Improving a nanobody against UPF0260 protein PSEEN4031

The target is UPF0260 protein PSEEN4031 from Pseudomonas entomophila.

Target sequence: MNADTAPFWRRKTLDQLDSKEWESLCDGCGLCCLQKLEDEEDNSVYYTSIACKLLDLQTCQCSDYPNRFKHVPDCIQLTPGKADQFKWLPPTCGYRLVSEGQDLPAWHHLVSGDRTQVHEQRISRSGRMLSENDVDEDDWEDHLIFRAG

Starting nanobody, numbered sequentially along its chain: EVQLVESGGGLVQPGRSLTLSCAASGFTISNSGMGWYRQAPGKQRELVAAINIGGTNYADSVKGRFTISRDNAKNSIYLQMNSLRPEDTALYYCARGRYLNPRTTPSYWGQGTQVTVSS

Structure prediction before any mutation:
Amino acid sequence: MNADTAPFWRRKTLDQLDSKEWESLCDGCGLCCLQKLEDEEDNSVYYTSIACKLLDLQTCQCSDYPNRFKHVPDCIQLTPGKADQFKWLPPTCGYRLVSEGQDLPAWHHLVSGDRTQVHEQRISRSGRMLSENDVDEDDWEDHLIFRAG
Amino acid sequence: EVQLVESGGGLVQPGRSLTLSCAASGFTISNSGMGWYRQAPGKQRELVAAINIGGTNYADSVKGRFTISRDNAKNSIYLQMNSLRPEDTALYYCARGRYLNPRTTPSYWGQGTQVTVSS
């Protein structure tokens, strides 16, 4: 029981989290479902505002989560074993922050108690994305929004 | 200059194995979506296997027989092809896209290596 000590994300590495703790790190921002360009010279990862066809552009949640692999066979699944490779995730992502030994931001629901803050603070891009079905792939690079590093 | 160079093709009997290699230069194969494609005479080029940071993916026709792998130290990807069949006969290409998702349109292609499975 850790209620009387530092929160689990300050005490544990990602591989030490139980499934409930692991799932709770997700802030619900939906950014990982955006198309991501890798710079060929330095491997920097740039996010576009072009979203996976399954992403609900308002709620930032997958619209058919149970069948997502039927429609998007290369959907990326995060696991603790991949933590040393999390630099492609958004800089605000809880999985990346904890993997780098950093704390969760004040707006994160584990700190604030409020799951709407990710949207209200405009961390997510709710309502500010385009579906990959509506933009030709040749034009995606015109929609860069941030660099993950 | 980005280059992808395939090797390891050849003539083999049905049921045998081959390993294809693709050496990349001009970029580092860290996060990139990379894959193997094949084209038989008179047919469309098709994805065979893909690899990216999130895992691997295979065409249904090769699942359980082919394995894609990556060696970052050698800047190379591989395709282990087991239980080869005559219908696997094709020119096999290594390819790389610009996006982390491997099923996006590749921007770079190798020249291909021929695999022939004689019945």
């Amino acid at each position: 029981m850790n209620a009387d000590t530092a929160p689990f994300w300050r005490r544990k590495t990602l591989d030490q989290l139980d499934s409930k703790e692991w799932e709770s790190l997700c802030d619900g921002c939906g950014l990982c479902c955006l198309q991501k360009l890798e710079d060929e010279e330095d491997n920097s990862v740039y996010y576009t505002s072009i979203a996976c066809k399954l992403l609900d552009l308002q709620t930032c949640q997958c619209s058919d989560y149970p069948n997502r692999f039927k429609h998007v066979p290369d959907c990326i699944q995060l696991t603790p074993g991949k933590a040393d490779q999390f630099k492609w995730l958004p800089p605000t992502c809880g999985y990346r922050l904890v993997s780098e030994g950093q704390d969760l931001p004040a707006w994160h629901h584990l700190v604030s108690g409020d799951r709407t803050q990710v949207h209200e603070q405009r961390i997510s891009r709710s309502g500010r994305m385009l579906s990959e079905n509506d933009v030709d792939e040749d034009d995606w690079e015109d929609h860069l929004i941030f660099r993950a590093g | 200059e980005v280059q992808l160079v395939e090797s390891g093709g050849g003539l083999v009997q049905p049921g045998r194995s081959l390993t294809l290699s693709c050496a990349a230069s001009g970029f580092t194969i860290s996060n990139s979506g990379m894959g193997w494609y094949r084209q038989a005479p008179g047919k469309q080029r098709e994805l065979v296997a893909a690899i990216n940071i999130g895992g691997t993916n295979y065409a249904d026709s090769v699942k359980g027989r082919f394995t894609i792998s990556r060696d970052n130290a050698k800047n190379s990807i591989y395709l282990q092809m087991n239980s080869l069949r005559p219908e696997d006969t094709a020119l096999y290409y290594c390819a790389r896209g610009r996006y982390l998702n491997p099923r996006t349109t590749p921007s770079y292609w190798g020249q291909g290596t021929q695999v022939t499975v004689s019945s």

Every structure and every verdict on binding here is a prediction from a modelled interface, not a measurement.

Step 1. What does I53P, in the binder's CDR2 loop, do?

Result: The predicted effect is strongly negative. Binder Ile53 rests against target Gln85 and Trp88, whereas the proline variant cannot be placed reliably on the target. Proline offers less hydrophobic reach and restricts the backbone, either of which may matter in this sequence. The starting nanobody remains the working design.

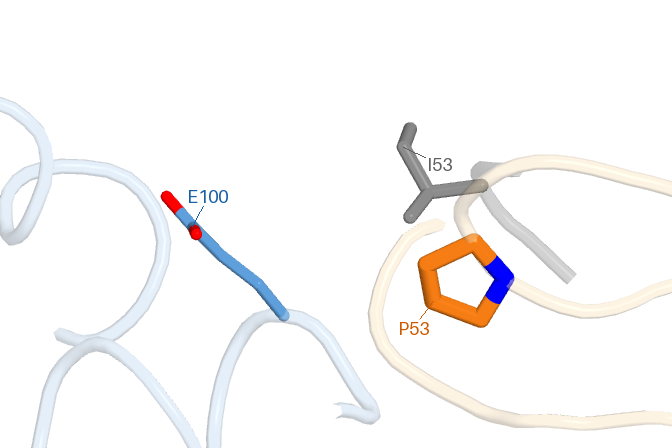
I53P with target Glu100, the old binder laid onto the new pose, showing the old side chain in gray, the new one in orange and the target residue in blue. These views use one predicted model apiece and draw its polar contacts as dashes; some don't hold up in repeat predictions, and the text doesn't count them.

Step 2. How does the binder fare with L100W and P102T together in CDR3?

Result: The modelled interface deteriorates sharply, and neither substitution is kept. Binder Leu100 makes a backbone hydrogen bond with target Lys36 and nestles among Lys36, Val45 and Trp88, while binder Pro102 lies against target Asp74. The variant has no dependable binding mode. Added bulk or lost loop rigidity could be responsible, and this step cannot separate them.

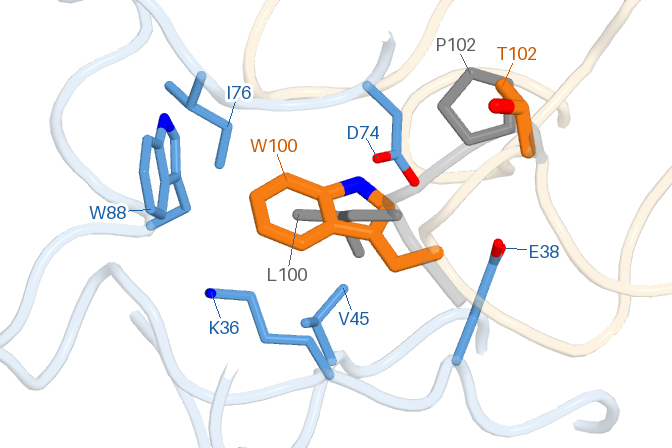
L100W and P102T with target Lys36, Glu38, Val45, Asp74, Ile76 and Trp88.

Step 3. What follows from R98K, which exchanges one positive side chain for another in CDR3?

Result: The predicted effect is neutral. Like the arginine, binder Lys98 pairs its backbone with that of target Glu38 and forms a salt bridge to target Glu141, though it gives up contact with Leu37. This suggests that the charge and backbone pairing count for more than that packing. The working design retains Arg98.

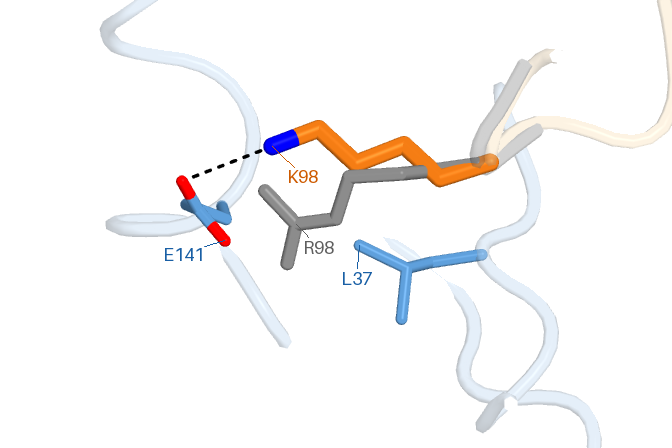
R98K with target Leu37 and Glu141.

Step 4. What happens when Y99F and T105S each trim a CDR3 side chain?

Result: There is a large negative predicted effect, so both are dropped. Binder Tyr99 lies against target Gln35, Lys36, Leu37 and Trp140 and hydrogen-bonds to the backbone of Glu141. Binder Thr105 hydrogen-bonds to target Glu137. Without the tyrosine hydroxyl and the threonine methyl, no trustworthy complex emerges, but neither loss can be blamed individually.

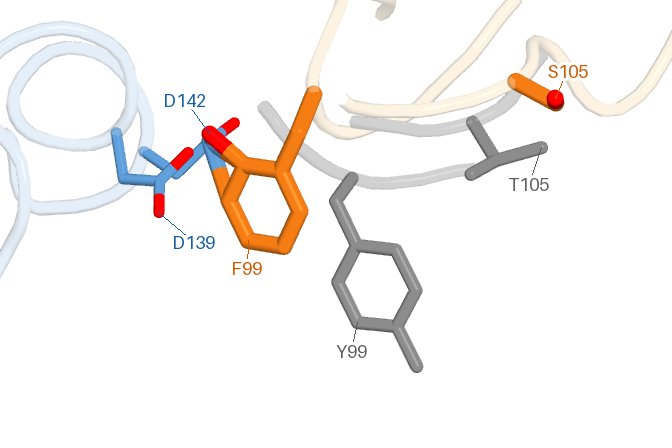
Y99F and T105S with target Asp139 and Asp142, the old binder laid onto the new pose.

Step 5. How does the interface respond to N31R in CDR1?

Result: The modelled interface deteriorates severely. Binder Asn31 sits against target Glu38 and hydrogen-bonds to it through both backbone and side chain. Arginine might seem a natural partner for glutamate, yet the variant's placement is uncertain, perhaps because so long a side chain cannot fit at close range. Asn31 stays.

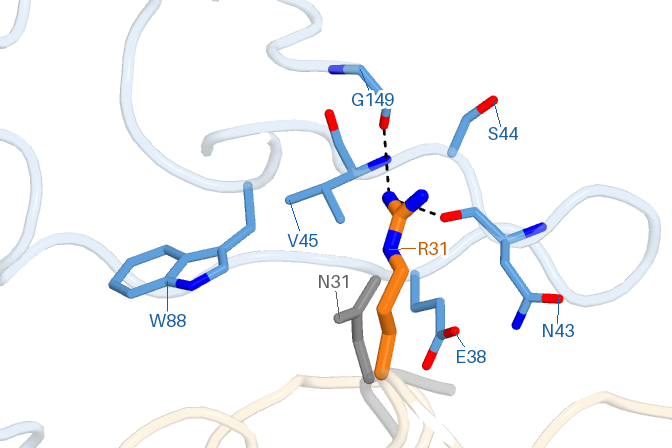
N31R with target Glu38, Asn43, Ser44, Val45, Trp88 and Gly149.

Step 6. What comes of combining G33A in CDR1 with L100W in CDR3?

Result: The modelled interface improves, and both substitutions enter the working design. Binder Trp100 preserves the leucine's backbone bond to target Lys36 and its packing with Lys36, Val45 and Trp88, and also reaches Ile76. Binder Ala33 grazes target Glu38, where glycine had no lasting contact. Elsewhere, binder Asn101 gains a hydrogen bond to target Gln35 and binder Arg103 gains salt bridges to target Asp74 and Glu132, while binder Ser30 and Asn31 give up some hydrogen bonding.

The larger ring plausibly fills this mostly hydrophobic patch better, although the credit belongs to the pair. Tryptophan itself is evidently compatible with the site, which turns suspicion for step 2 toward P102T.

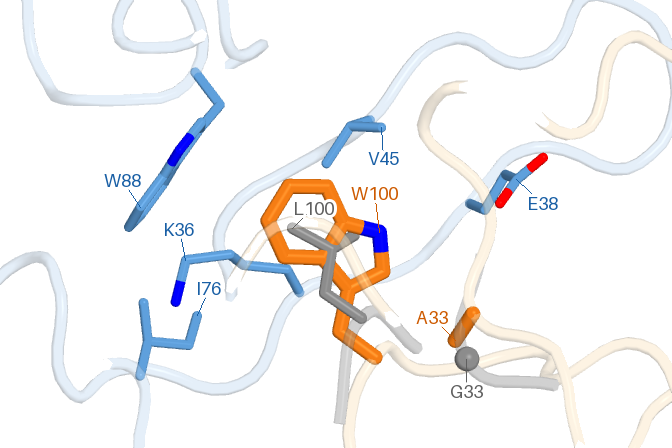
G33A and L100W with target Lys36, Glu38, Val45, Ile76 and Trp88.

Step 7. What does P102T do as the only substitution in this design?

Result: Its predicted effect is strongly negative, and it is discarded. Binder Pro102 leans on target Asp74, and with threonine the nanobody has no well-defined position. Such a modest contact suggests that proline's main contribution is to hold CDR3 in shape, which would also account for step 2.

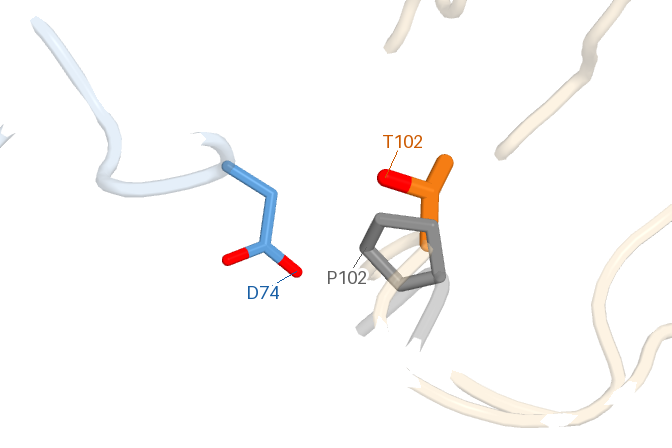
P102T with target Asp74.

Step 8. How do F27L in CDR1 and W100K in CDR3 play out together?

Result: The modelled interface deteriorates greatly, leaving the working design as it was. Binder Phe27 only brushes target Asn43, while binder Trp100 is settled among target Lys36, Val45, Ile76 and Trp88. The variant yields no reliable complex. Lysine is the likelier cause, since it would bring a positive charge to a hydrophobic patch beside another lysine, but F27L could also disturb the nanobody's own packing.

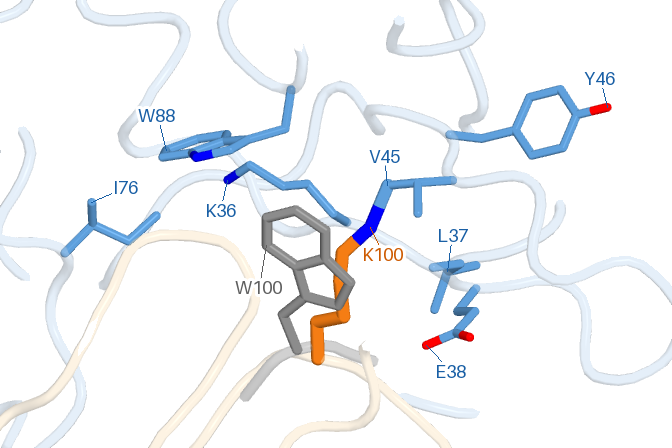
W100K with target Lys36, Leu37, Glu38, Val45, Tyr46, Ile76 and Trp88.

Step 9. What is the effect of T28N in CDR1?

Result: The modelled interface holds about level. Binder residue 28 hydrogen-bonds to target Asn43 through its backbone in both versions, which probably explains why the side chain exchange matters little. The salt bridge from binder Arg98 to target Glu141 disappears without an evident net cost. Thr28 is retained.

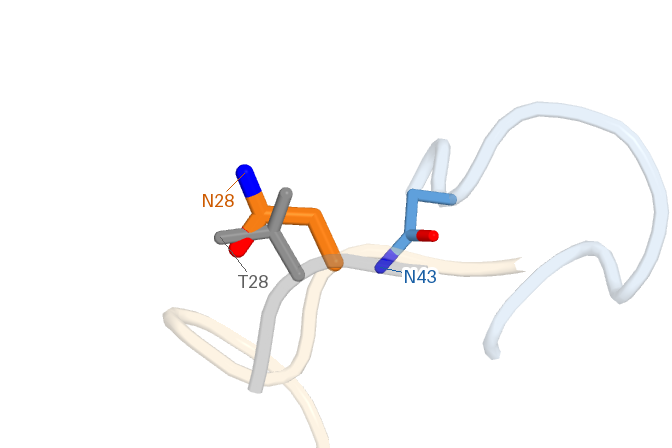
T28N with target Asn43.

Step 10. What happens when W100Y exchanges one aromatic residue for another in CDR3?

Result: The predicted effect is negative and large. Binder Trp100 spans target Lys36, Val45, Ile76 and Trp88, but the tyrosine variant finds no convincing fit. Size alone seems an unlikely explanation, because the smaller leucine serves in the starting design. The ring's shape or its polar hydroxyl may suit this patch poorly. Trp100 stays.

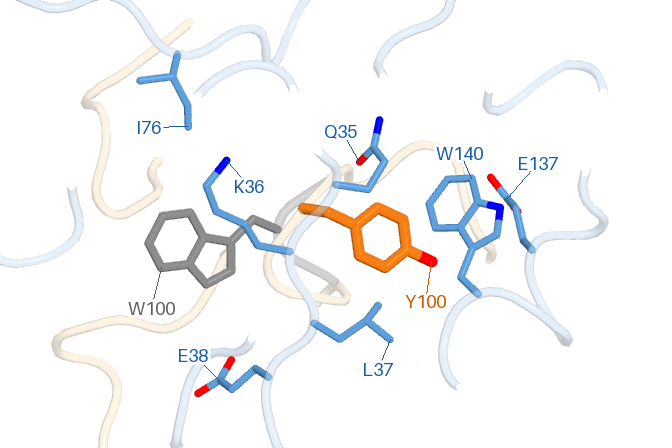
W100Y with target Gln35, Lys36, Leu37, Glu38, Ile76, Glu137 and Trp140.

Step 11. How does the design respond to G97Y, which adds a ring near the start of CDR3?

Result: The predicted effect is positive, and Tyr97 joins the working design. The contacts do not explain the gain. Binder Gly97 only skims target Glu38, the tyrosine has no persistent target contact, and binder Trp100 loses its contact with target Ile76. The ring may support the loop from within the nanobody, but that is conjecture.

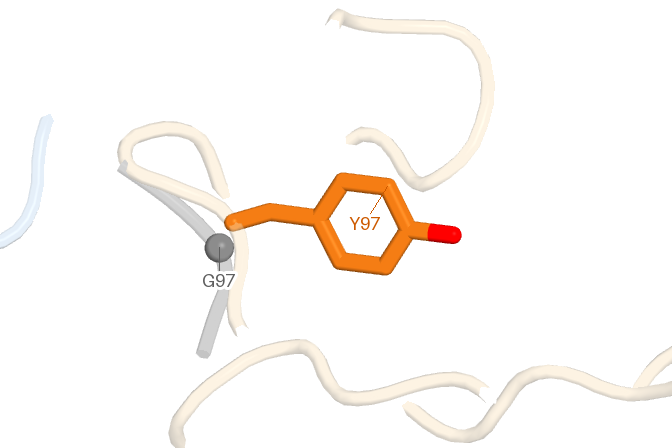
G97Y, with no target residue close enough to be drawn.

Step 12. What does S32Y, which adds a ring in CDR1, do?

Result: The modelled interface deteriorates sharply, so serine is kept. Binder Ser32 hydrogen-bonds to target Glu38, and with tyrosine there the binding mode becomes uncertain. Both CDR1 and CDR3 gather around this glutamate, so there is probably room for a small polar side chain but little for a bulky one.

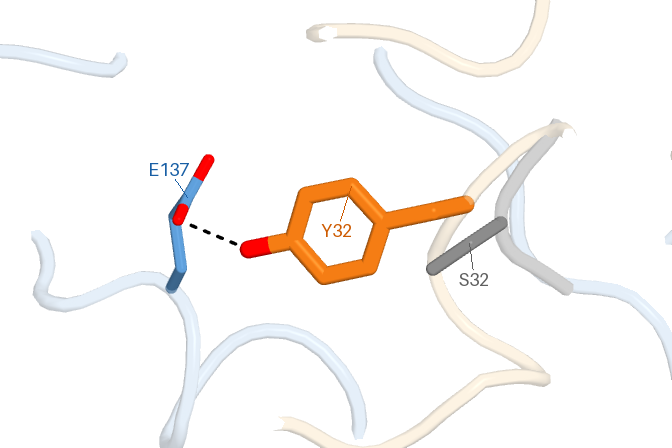
S32Y with target Glu137, the old binder laid onto the new pose.

Step 13. What follows from S107D, late in CDR3?

Result: The predicted effect is negative. Binder Ser107 has no regular partner on the target, but aspartate puts a negative charge near target Glu40. Binder Arg96 also loses its salt bridge to target Glu38, and binder Tyr99 its contact with target Lys36. Repulsion from this acidic stretch is a reasonable explanation, since charges act without touching. Ser107 remains.

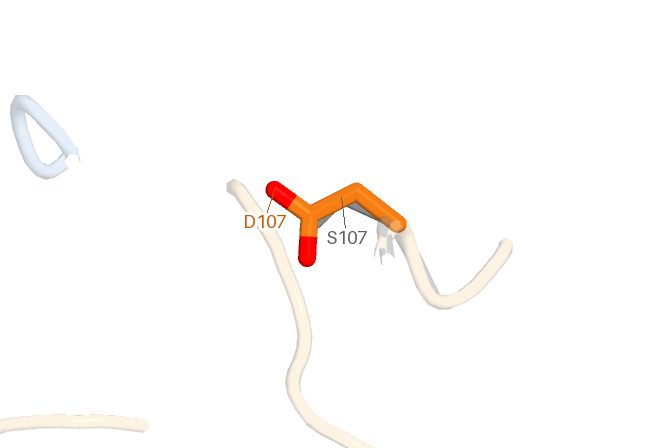
S107D, with no target residue close enough to be drawn.

Step 14. How does Y108H, at the end of CDR3, fare?

Result: The predicted effect is roughly neutral, and the substitution is not adopted. Binder His108 keeps the tyrosine's hydrogen bond to target Glu40 but no longer packs against it. Meanwhile, binder Val2 comes against that glutamate, and binder Arg96 gains a salt bridge to it and a hydrogen bond to the backbone of target Glu38. These gains may offset the lost packing.

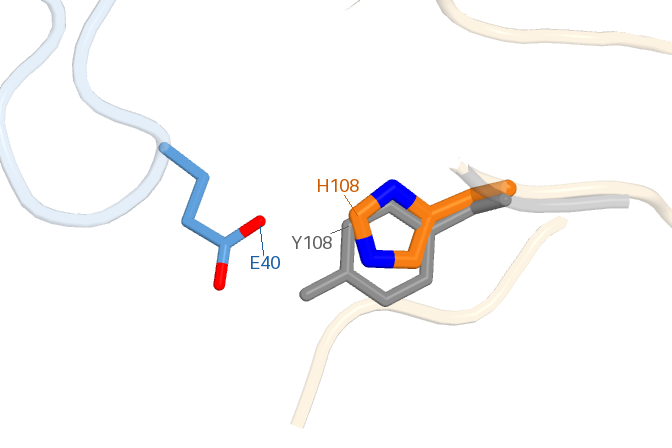
Y108H with target Glu40.

Step 15. What happens with S30D in CDR1 and I53P in CDR2 together?

Result: The modelled interface neither improves nor deteriorates appreciably. Binder residue 30 has no stable target contact as serine or aspartate. Binder Ile53 presses on target Ile76 and Trp88, whereas proline only grazes Lys82 and Trp88. The backbones of binder Gly54 and Thr56 gain hydrogen bonds to target Gln77, while the bonds from binder Thr28 to target Asn43 and from binder Gly54 to target Lys82 are lost.

The new CDR2 bonds may compensate for the reduced packing. The contrast with step 1 could come from S30D or from the substitutions adopted since, so the cost of this proline appears to depend on context. Neither substitution is carried forward.

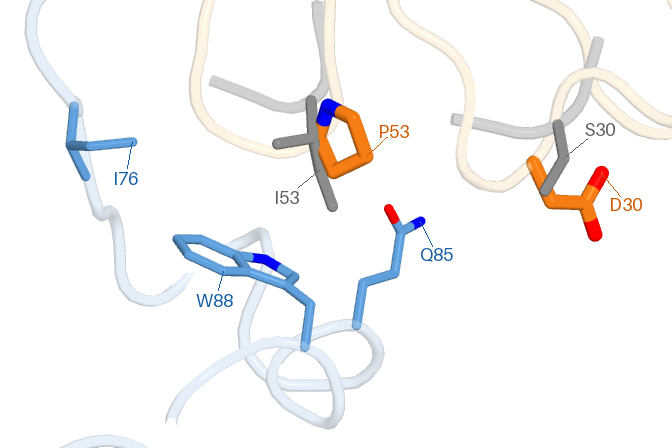
S30D and I53P with target Ile76, Gln85 and Trp88.

Step 16. What is the effect of R103H in CDR3?

Result: The modelled interface improves slightly, and His103 enters the working design. Binder Arg103 forms salt bridges with target Asp74 and Glu132 but also lies near the positive target Lys53. Histidine hydrogen-bonds to the same acidic residues, still rests on Asp74 and adds a backbone bond to it. Elsewhere, binder Ser32 gains a hydrogen bond to target Asn43, and binder Trp100 regains target Ile76. A mostly neutral side chain may suit this area of mixed charge by satisfying the acids without repelling the lysine.

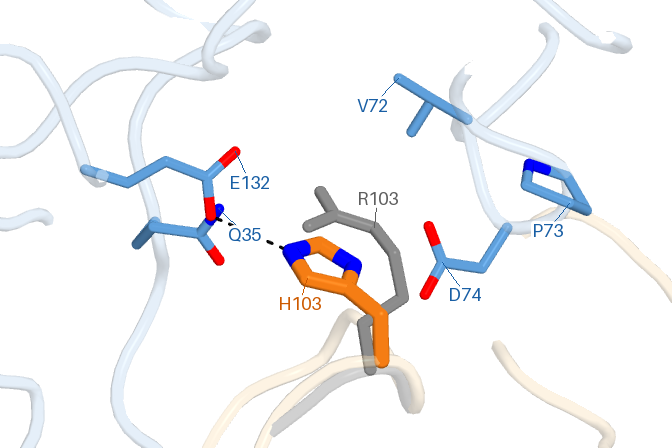
R103H with target Gln35, Val72, Pro73, Asp74 and Glu132.

Step 17. What does Y99F do by itself in CDR3?

Result: The predicted effect is essentially neutral. Binder Phe99 still lies against target Lys36, Leu37 and Trp140, though it cannot make the tyrosine's hydrogen bond to the backbone of target Glu141. The ring therefore seems more important than the hydroxyl. The outcome of step 4 may reflect T105S, the combination or the earlier sequence around them. Tyr99 is retained.

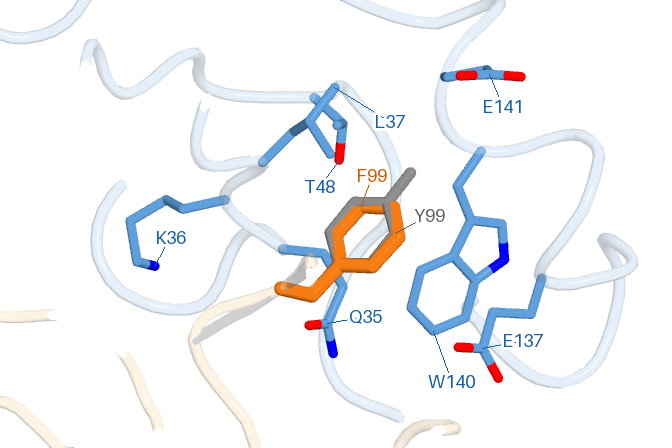
Y99F with target Gln35, Lys36, Leu37, Thr48, Glu137, Trp140 and Glu141.

Step 18. What comes of pairing Y99F with W100G in CDR3?

Result: A strongly negative predicted effect follows, and the pair is set aside. Together, binder Tyr99 and Trp100 cover target Lys36, Leu37, Val45, Ile76, Trp88 and Trp140, and the binder's tryptophan also hydrogen-bonds to target Glu38. The variant cannot be positioned with any certainty. Because Y99F alone is tolerated in this same design, W100G is the probable cause, as glycine removes the packing surface and makes the loop more flexible.

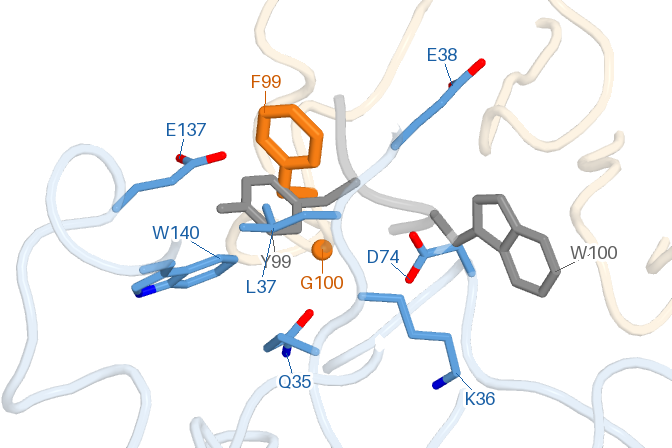
Y99F and W100G with target Gln35, Lys36, Leu37, Glu38, Asp74, Glu137 and Trp140.

Step 19. How does Y108H fare now that the binder carries His103?

Result: The modelled interface stays about as good as before. Either ring at binder position 108 hydrogen-bonds to target Glu40 and rests against it. Binder Arg96 gains a bond to the backbone of target Glu38, while binder Ser32, Trp100 and Asn101 lose interactions with target Asn43, Ile76 and Asp74, respectively. As in step 14, histidine appears to be an adequate stand-in, and the working design keeps Tyr108.

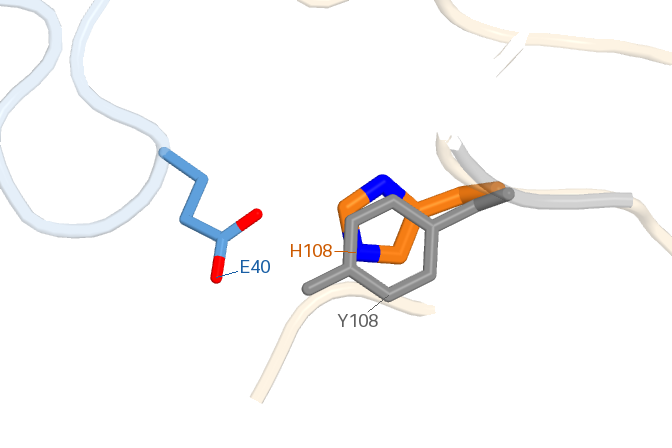
Y108H with target Glu40.

The best design overall is the one from step 16, carrying G33A, G97Y, L100W and R103H. Its interface is predicted with confidence and is far better in the model than that of the starting nanobody.

Final sequence: EVQLVESGGGLVQPGRSLTLSCAASGFTISNSAMGWYRQAPGKQRELVAAINIGGTNYADSVKGRFTISRDNAKNSIYLQMNSLRPEDTALYYCARYRYWNPHTTPSYWGQGTQVTVSS

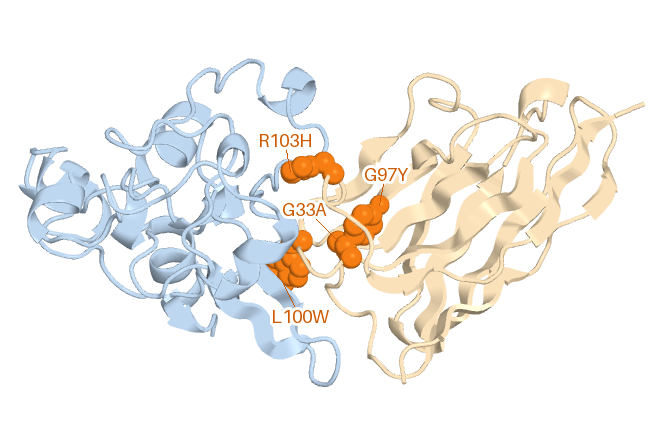
The whole final complex, with the target in pale blue, the binder in pale orange and the side chains that differ from the start as orange spheres.

The predictions favor a binder whose CDR3 backbone pairs with the target strand at Lys36 and Glu38, through binder positions 100 and 98. Tryptophan is the preferred residue among those tried at 100, where it covers target Val45, Ile76 and Trp88. Beside it, position 99 suits an aromatic ring, tyrosine or phenylalanine, against target Leu37 and Trp140, and position 98 suits arginine or lysine facing target Glu141. Pro102 is favored, probably for loop shape. So are Tyr97, for reasons the contacts leave open, and Ala33, whose benefit is seen only together with Trp100.

Around this core, the predictions favor polar or positive partners for the target's acidic residues. Binder Ser32 and Arg96 meet target Glu38, binder Thr105 meets target Glu137, and tyrosine or histidine at binder position 108 meets target Glu40. At binder position 103, histidine has a slight edge over arginine for engaging target Asp74 and Glu132.

In the binder, the predictions argue against bulky replacements at 31 and 32, a negative charge at 107, threonine at 102 and tyrosine at 100. Glycine and lysine at 100 also look unfavorable, though each is tried only alongside another substitution, and proline at 53 is at best neutral.